A minibinder for a Bacillaceae GreA/GreB C-terminal domain protein

The starting design is a helical minibinder of 89 residues, modelled against a transcription elongation factor GreA/GreB C-terminal domain-containing protein from Bacillaceae.

Target: MSHKSYFAEQLQLIDTNFQELKSLYLSSTPLKERDQNFLSSYINELKSYLDIEVSGPIPKVFIGTKVTVMFDGDDDTEDYYICLPKQSDPDAGCISFLSPVGRQLLLRKVDDNVLLNTPAGSLPVTIKSITFAENLILQR

Starting design: MSEREIKRILLRLWFVSPEEFELYREFYRYLVRKYGSEEARRYSRAIDEAFEAYLRGEPVEDVEAAFGLVEYLDEAKSRGLYEEFLRER

Co-folded model of the target and the binder:
């Protein structure tokens, strides 16, 4: 029921399926962007978050978070939901963590400046908030 | 339409996993096969180039064609054709 229980279950799932998920991440990632330690880094960040005793803001973009980005140069924002591959829905802003955009957002912090790669070139954004995707992802 | 707006629209192609992108390529082929219009056929190169760019993490060479492709697929989806494709798949 708590946000922490969702991420604890996610951690257990990733640990149980580590080699399969690592293989899927590597095969989904262009050679020049591959980080053999990415999934381990992700796990370590989840563990750090789960070790914090009290409720607090989610420190980094994880699967199951709502990320508010601001497009640099205007005041416009969009909300993106980082999700599992079969949960993606571009029209709803649901982004697979194995996608190019998902990979660029994972583990980013509030106030990070990110150059999003798009089919038409780079698009600079700033991470404005990271919250739990309770109303979209958990109700499935 | 500004360059920034085009980038925000096209960004959505980069929201899906490789497996899901391939599903969109299958959807396009379904549209060409079933509805056979000249408009449908003109984006054949655009979708292949978009997937190549996607796999390499690089921009497409022909941004206008990619934008037209997205508009074409969005229009087809608004008519319920994606759900039809999934049922017949």
């Amino acid at each position: 029921m708590s946000h922490k229980s969702y991420f604890a279950e996610q951690l257990q799932l990733i640990d149980t399926n580590f080699q399969e998920l690592k293989s899927l991440y590597l095969s989904s990632t262009p050679l020049k962007e591959r980080d053999q330690n990415f999934l381990s880094s992700y796990i370590n960040e989840l563990k750090s978050y789960l070790d914090i005793e009290v409720s607090g803001p989610i420190p980094k973009v994880f699967i199951g978070t709502k990320v508010t980005v601001m497009f640099d140069g205007d005041d416009d924002t969009e909300d993106y939901y980082i999700c599992l591959p079969k949960q993606s829905d571009p029209d709803a802003g649901c982004i697979s963590f194995l996608s190019p955009v998902g990979r660029q957002l994972l583990l980013r912090k509030v106030d990070d400046n990110v150059l999003l790669n798009t089919p038409a070139g780079s698009l600079p954004v700033t991470i404005k908030s990271i919250t739990f995707a309770e109303n979209l992802i958990l109700q499935r | 339409m500004s360059e920034r707006e085009i980038k925000r629209i096209l960004l959505r192609l980069w929201f899906v996993s490789p497996e899901e992108f391939e599903l969109y390529r299958e959807f396009y082929r379904y549209l060409v096969r079933k509805y056979g219009s000249e408009e449908a056929r003109r984006y054949s190169r655009a979708i292949d180039e978009a997937f190549e760019a996607y796999l390499r993490g690089e921009p497409v060479e022909d941004v206008e064609a990619a934008f037209g492709l997205v508009e074409y697929l969005d229009e087809a989806k608004s008519r319920g054709l994606y759900e039809e494709f999934l049922r017949e798949r």

The binder's first helix makes most of the contact. Its L11, W14 and F15 cover a largely nonpolar target surface that includes Y80, I95, P100 and V101, while its R4 and R8 pair with the target's D74, D76 and E78. Later helices and loops touch the rim. All structures and binding outcomes here are computed, not measured. Each variant is built on the best design so far, called the template.

The first variant changes W to L at position 14. The tryptophan lies against the target's P100, T118 and P119, and its backbone hydrogen-bonds to S99 and V101. Probably, the change leaves the binder holding the target far less tightly. No reliable complex emerges, perhaps because the smaller, branched leucine fits poorly between the prolines.

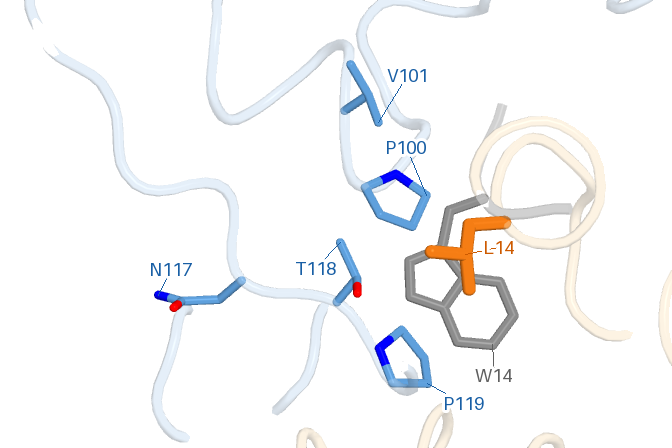
W to L at position 14 near P100, T118 and P119, with the old side chain gray, the new one orange and target residues blue. Throughout, dashed lines are the polar contacts of just the one model drawn; some don't hold up in repeat predictions, and the text doesn't count them.

Next comes L to Y at position 55, where the leucine in helix 3 only grazes the target's P30. Against the template, this is predicted to make a poorer binder. The tyrosine merely brushes S27 and P30, while binder residues 14 and 15 lose backbone hydrogen bonds to the target's S99 and S96. The larger ring may nudge the binder without gaining a useful contact.

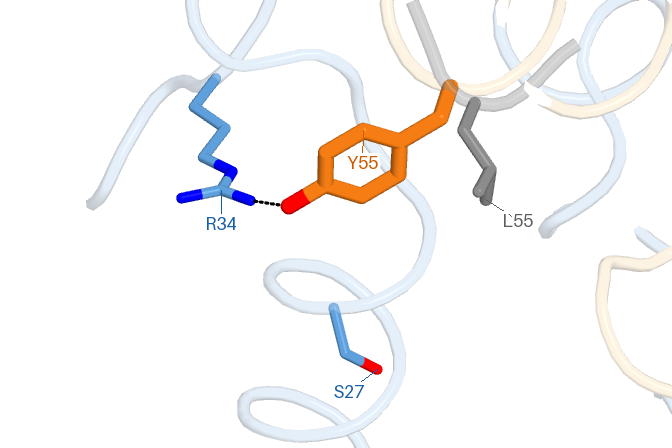
L to Y at position 55, beside the target's S27 and R34.

E to Y at position 58 replaces a loop glutamate that forms a salt bridge with the target's K32. Predicted binding strength seems level with the template's. The tyrosine finds no lasting contact, so the bridge probably contributes little, as is common for charge pairs exposed to water. The template keeps E58.

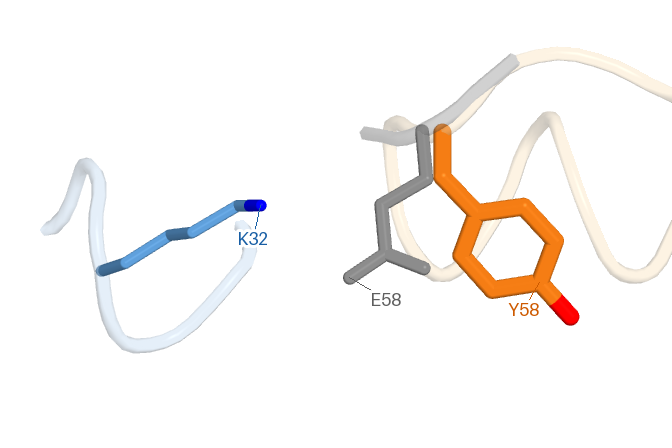
E to Y at position 58, with the target's K32.

R to S at position 56 alters a helix 3 residue whose backbone hydrogen-bonds to the target's K32. In this variant, the binder's modelled hold is stronger, and it becomes the template. The serine only skims P30 and K32, so new contacts do not explain the gain. Removing a long, positive side chain near a target lysine may help.

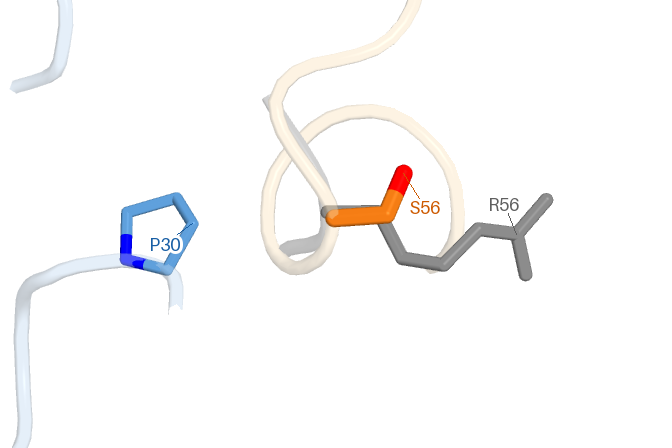
R to S at position 56, near the target's P30.

The next variant combines L to F at position 11, V to S at position 16 and E to Y at position 20. L11 nestles against the target's V101, L116 and T118, V16 touches P90, and E20 touches P85 and hydrogen-bonds to S88. Together they probably weaken binding greatly, and the complex cannot be modelled with confidence. Crowding at position 11 is plausible, but no change is isolated.

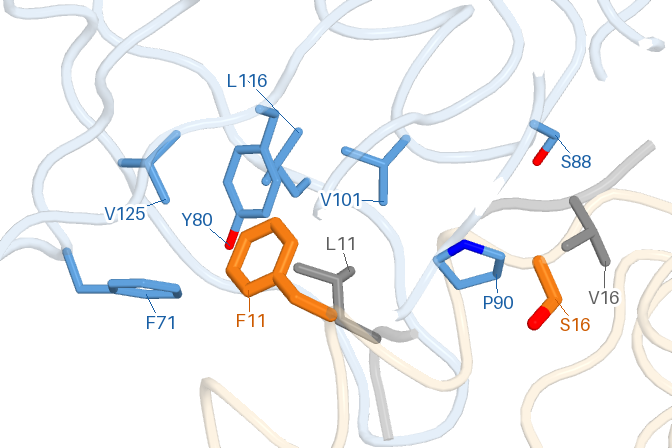
L to F at position 11 and V to S at position 16, with the target's P90, V101 and L116.

L to Y at position 10, F to Y at position 15 and E to N at position 20 come together. L10 rests on the target's P119 and E20 on P85 and S88. F15 sits among Y80, P90, I95 and V101, its backbone bonded to S96 and S99. The set is predicted to make a far poorer binder, with no dependable placement. A hydroxyl at position 15 may be hard to bury, though any of the changes could be responsible.

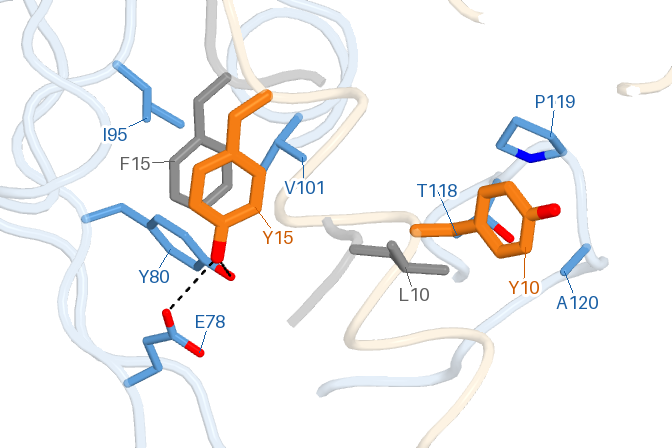
F to Y at position 15 and L to Y at position 10, with the target's Y80, I95 and P119.

Another variant joins K to I at position 7 with W to L at position 14 and F to Y at position 15. Besides the two central aromatics, this replaces a lysine that runs along the target's A120 to L123 and hydrogen-bonds to the S122 backbone. Computed binding strength seems far lower, again without a trustworthy structure. Leucine at position 14 does comparable harm alone, so little can be learned about the other two.

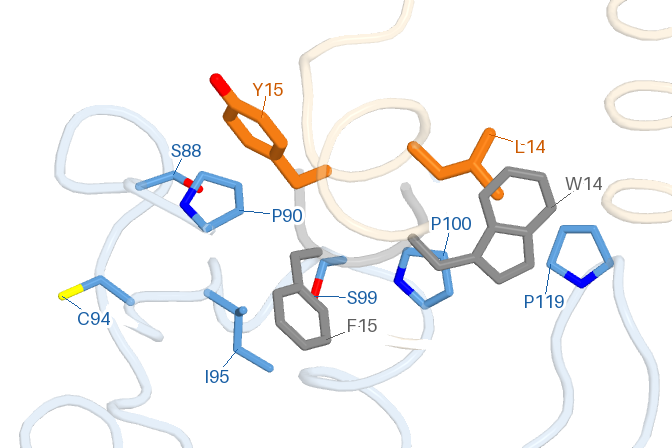
F to Y at position 15 and W to L at position 14, with the target's I95, P100 and P119.

R to W at position 4 is tried with L to F at position 55 and V to A at position 60. R4 touches the target's G73 and pairs with its D74, L55 grazes P30, and V60 meets P119 through packing and a backbone hydrogen bond. The predicted hold is far weaker, and the binder's position is uncertain. Losing both a charge pair and nonpolar bulk could explain this, but the effects cannot be separated.

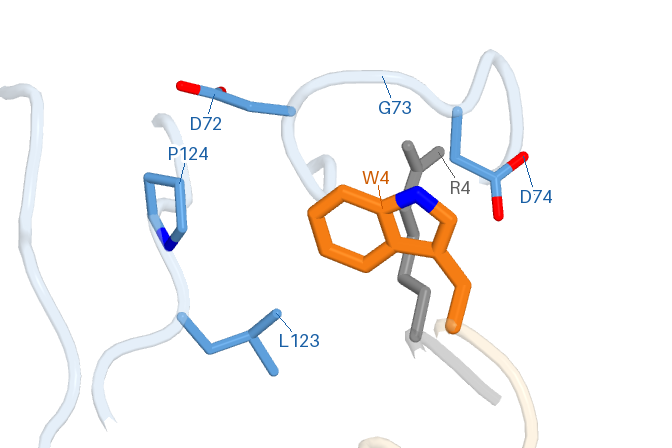
R to W at position 4, beside the target's D72, G73 and D74.

Next are W to Q at position 14, V to Y at position 16 and V to P at position 63. The old residues contact the target's P100 and P119 region, P90 and A120, respectively. Probably, the binder holds about as tightly as before, and the template stays. Q14 keeps P100, P119 and the backbone bond to V101, while Y16 and P63 retain their predecessors' partners. The binder's R8 gains L123 and its E20 gains P90, but F15 loses P90 and its backbone bonds. Tryptophan therefore seems replaceable in this company, although the other changes may be compensating.

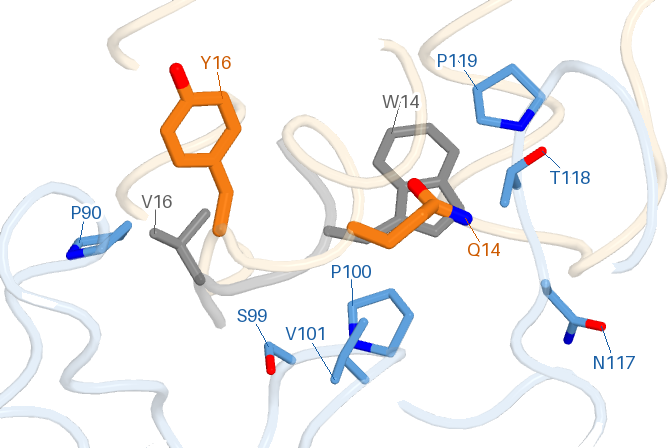
W to Q at position 14 and V to Y at position 16, with the target's P90, P100 and P119.

R to N at position 8 replaces an arginine that leans on the target's F71 and forms salt bridges with D76 and E78. This is predicted to give a poorer binder. The asparagine keeps F71 and hydrogen-bonds to E78 and Y80. The binder's R4 shifts from G73 toward F71 and D76, and its L11 loses L116. Neutral hydrogen bonds apparently cannot replace a long, positive side chain at this acidic patch.

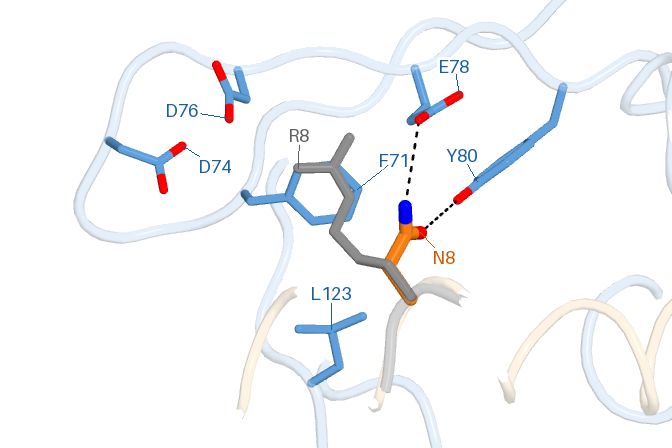
R to N at position 8, with the target's F71, D76, E78 and Y80.

F to Q at position 15 comes with P to V at position 18 and G to D at position 57. F15 occupies the site by the target's Y80 and I95, P18 touches S28, and G57 lies loosely near P30, K32, E33 and N117. Predicted binding seems level with the template's, so none is kept. Q15 still contacts Y80, I95 and V101 and adds a hydrogen bond to Y80, while V18 loses contact. D57 pairs with the target's R103 and hydrogen-bonds to N117, but approaches the like-charged E33. Gains and losses may cancel.

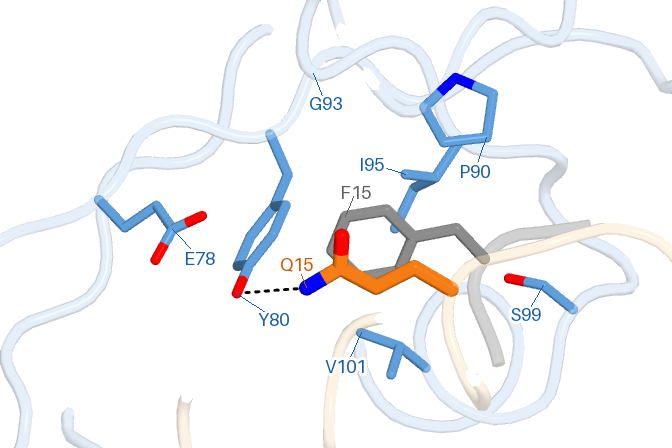
F to Q at position 15, among the target's Y80, I95 and V101.

D to L at position 74 replaces a binder aspartate in helix 4 that sits near the target's similarly charged D91. The modelled hold is weaker. The leucine hardly reaches D91, and the binder's E20 loses the target's P85. Relieving repulsion would ordinarily help, and the contacts offer no clear explanation.

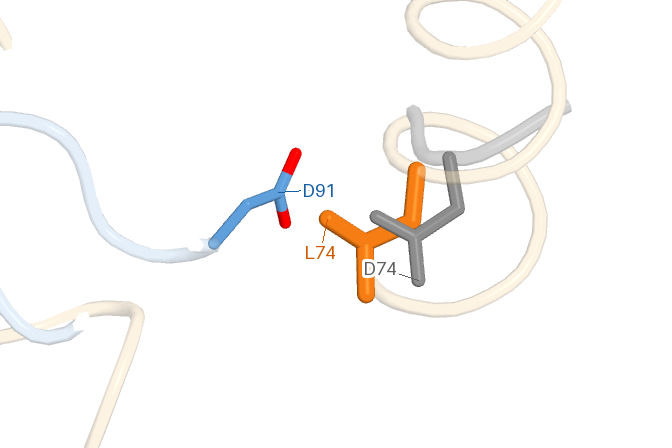
D to L at binder position 74, near the target's D91.

L to Q at position 11 puts a polar group where leucine meets the target's V101, L116 and T118. This probably leaves the binder gripping far less tightly. The glutamine instead touches P90 and hydrogen-bonds to its backbone. The first helix shifts: K7 loses the target's A120 and G121, I6 takes up A120 and L123, and E3 approaches the target's like-charged D74. An amide seems unable to anchor the helix in that nonpolar site.

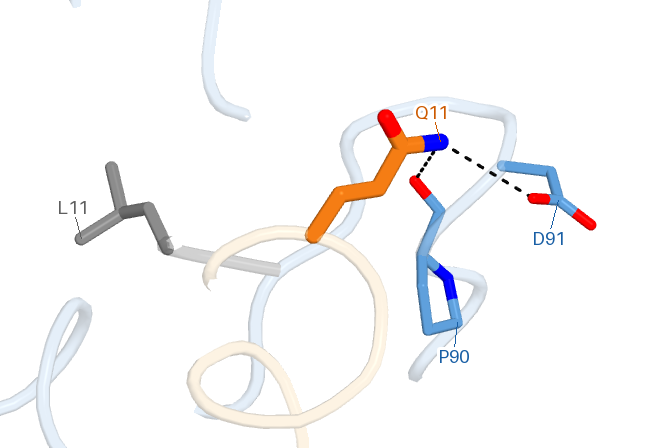
L to Q at position 11, with the old binder laid onto the new pose and the target's P90 and D91 shown.

W to M at position 14, E to D at position 20 and S to L at position 56 follow. W14 lies by the target's P100 and P119, E20 reaches P85 and S88, and S56 skims P30 and K32. The combination is predicted to make a far poorer binder, and no convincing complex forms. This echoes leucine at position 14, but the shorter acid or the added bulk at position 56 could also matter.

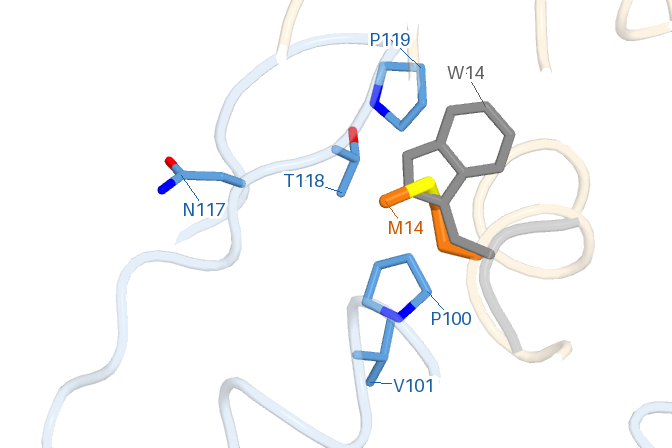
W to M at position 14, with the target's P100, T118 and P119.

F to L at position 15 is combined with V to Y at position 16 and S to T at position 17. F15 contacts the target's Y80, P90, I95 and V101, V16 touches P90, and S17 lies lightly by P85, S96, L98 and S99. Computed binding strength seems higher, and this becomes the template. L15 keeps Y80, I95 and V101, Y16 rests on P90, and T17 stays peripheral. The binder's L11 gains F71 and its E20 trades P85 for P90, while backbone bonds to the target's S96 and S99 disappear. Better nonpolar fit may outweigh those bonds, but the credit belongs to the set.

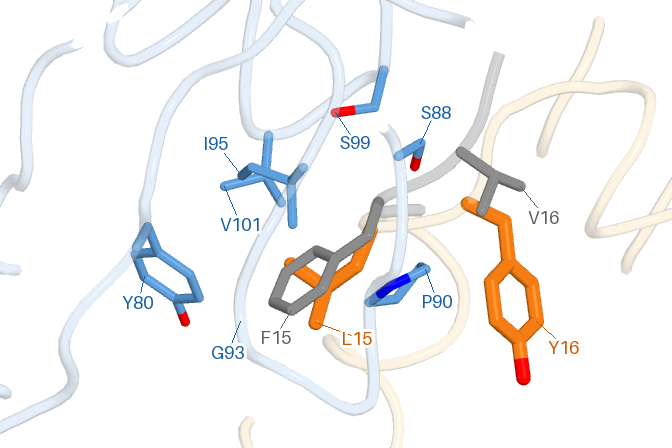
F to L at position 15 and V to Y at position 16, with the target's Y80, P90, I95 and V101.

Y to L at position 16 replaces the new tyrosine on the target's P90. The predicted hold is essentially unchanged, and Y16 stays. Leucine also covers P90, while the binder's K77 pairs with the target's D91 and its L13 loses P119. The proline seems to need nonpolar contact rather than a ring specifically.

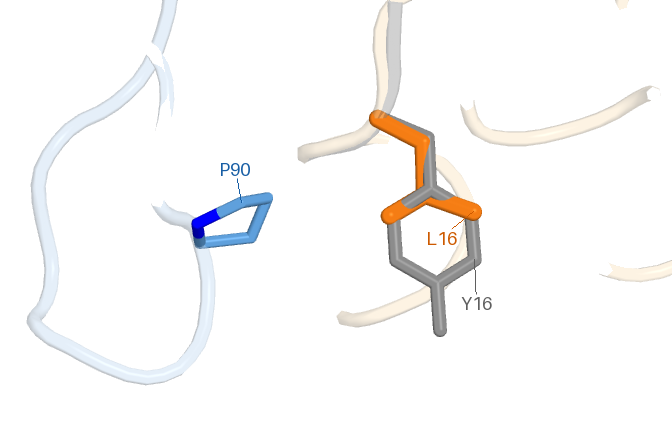
Y to L at position 16, against the target's P90.

R to S at position 8 is tried with L to I at position 13 and E to Q at position 20. R8 contacts the target's F71, D76 and E78, L13 touches P119, and E20 meets S88 and P90. Probably, the binder holds less tightly. I13 and Q20 keep their partners, but S8 retains only F71, which the binder's L11 loses. The missing salt bridges are the likeliest cause, given the result with asparagine at position 8.

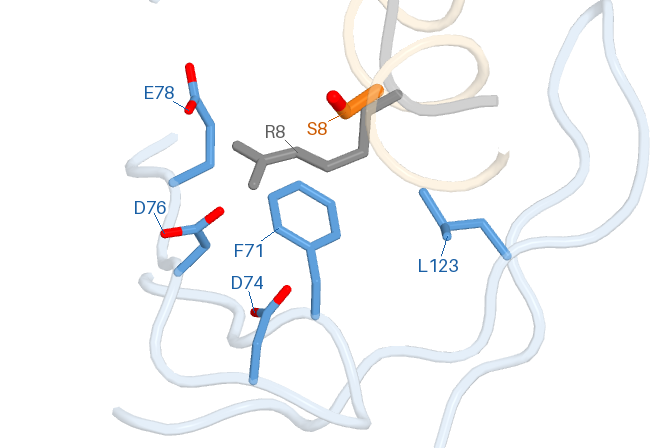
R to S at position 8, with the target's F71, D76 and E78.

The best design carries R to S at position 56, F to L at position 15, V to Y at position 16 and S to T at position 17. It is predicted to bind better than the starting design, with a confidently modelled interface.

Final design: MSEREIKRILLRLWLYTPEEFELYREFYRYLVRKYGSEEARRYSRAIDEAFEAYLSGEPVEDVEAAFGLVEYLDEAKSRGLYEEFLRER

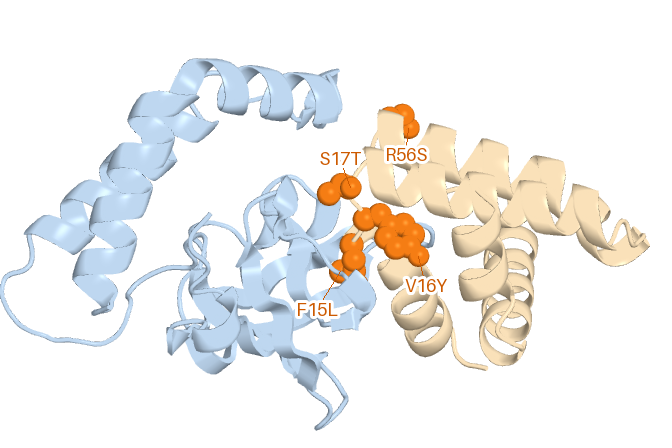
The final complex, with the target pale blue, the binder pale orange and side chains that differ from the start as orange spheres.

The predictions favor a first helix with a nonpolar center and positive charges facing the target's acidic patch. Binder position 11 wants leucine against the target's F71, V101 and L116, and position 8 wants arginine for D76 and E78. Tryptophan is the safest choice at position 14, against P100 and P119, although glutamine passes in one combination. Leucine at position 15 suits Y80, I95 and V101 in the company of Y16 and T17, and either tyrosine or leucine at position 16 covers P90. R4, K7 and V60 are worth keeping for their contacts, though none is tested alone. At the rim, serine is preferred to arginine at position 56, and the salt bridge from position 58 looks dispensable. The predictions argue against glutamine at position 11, short neutral residues at 8, leucine at 14 or 74, and tyrosine at 55.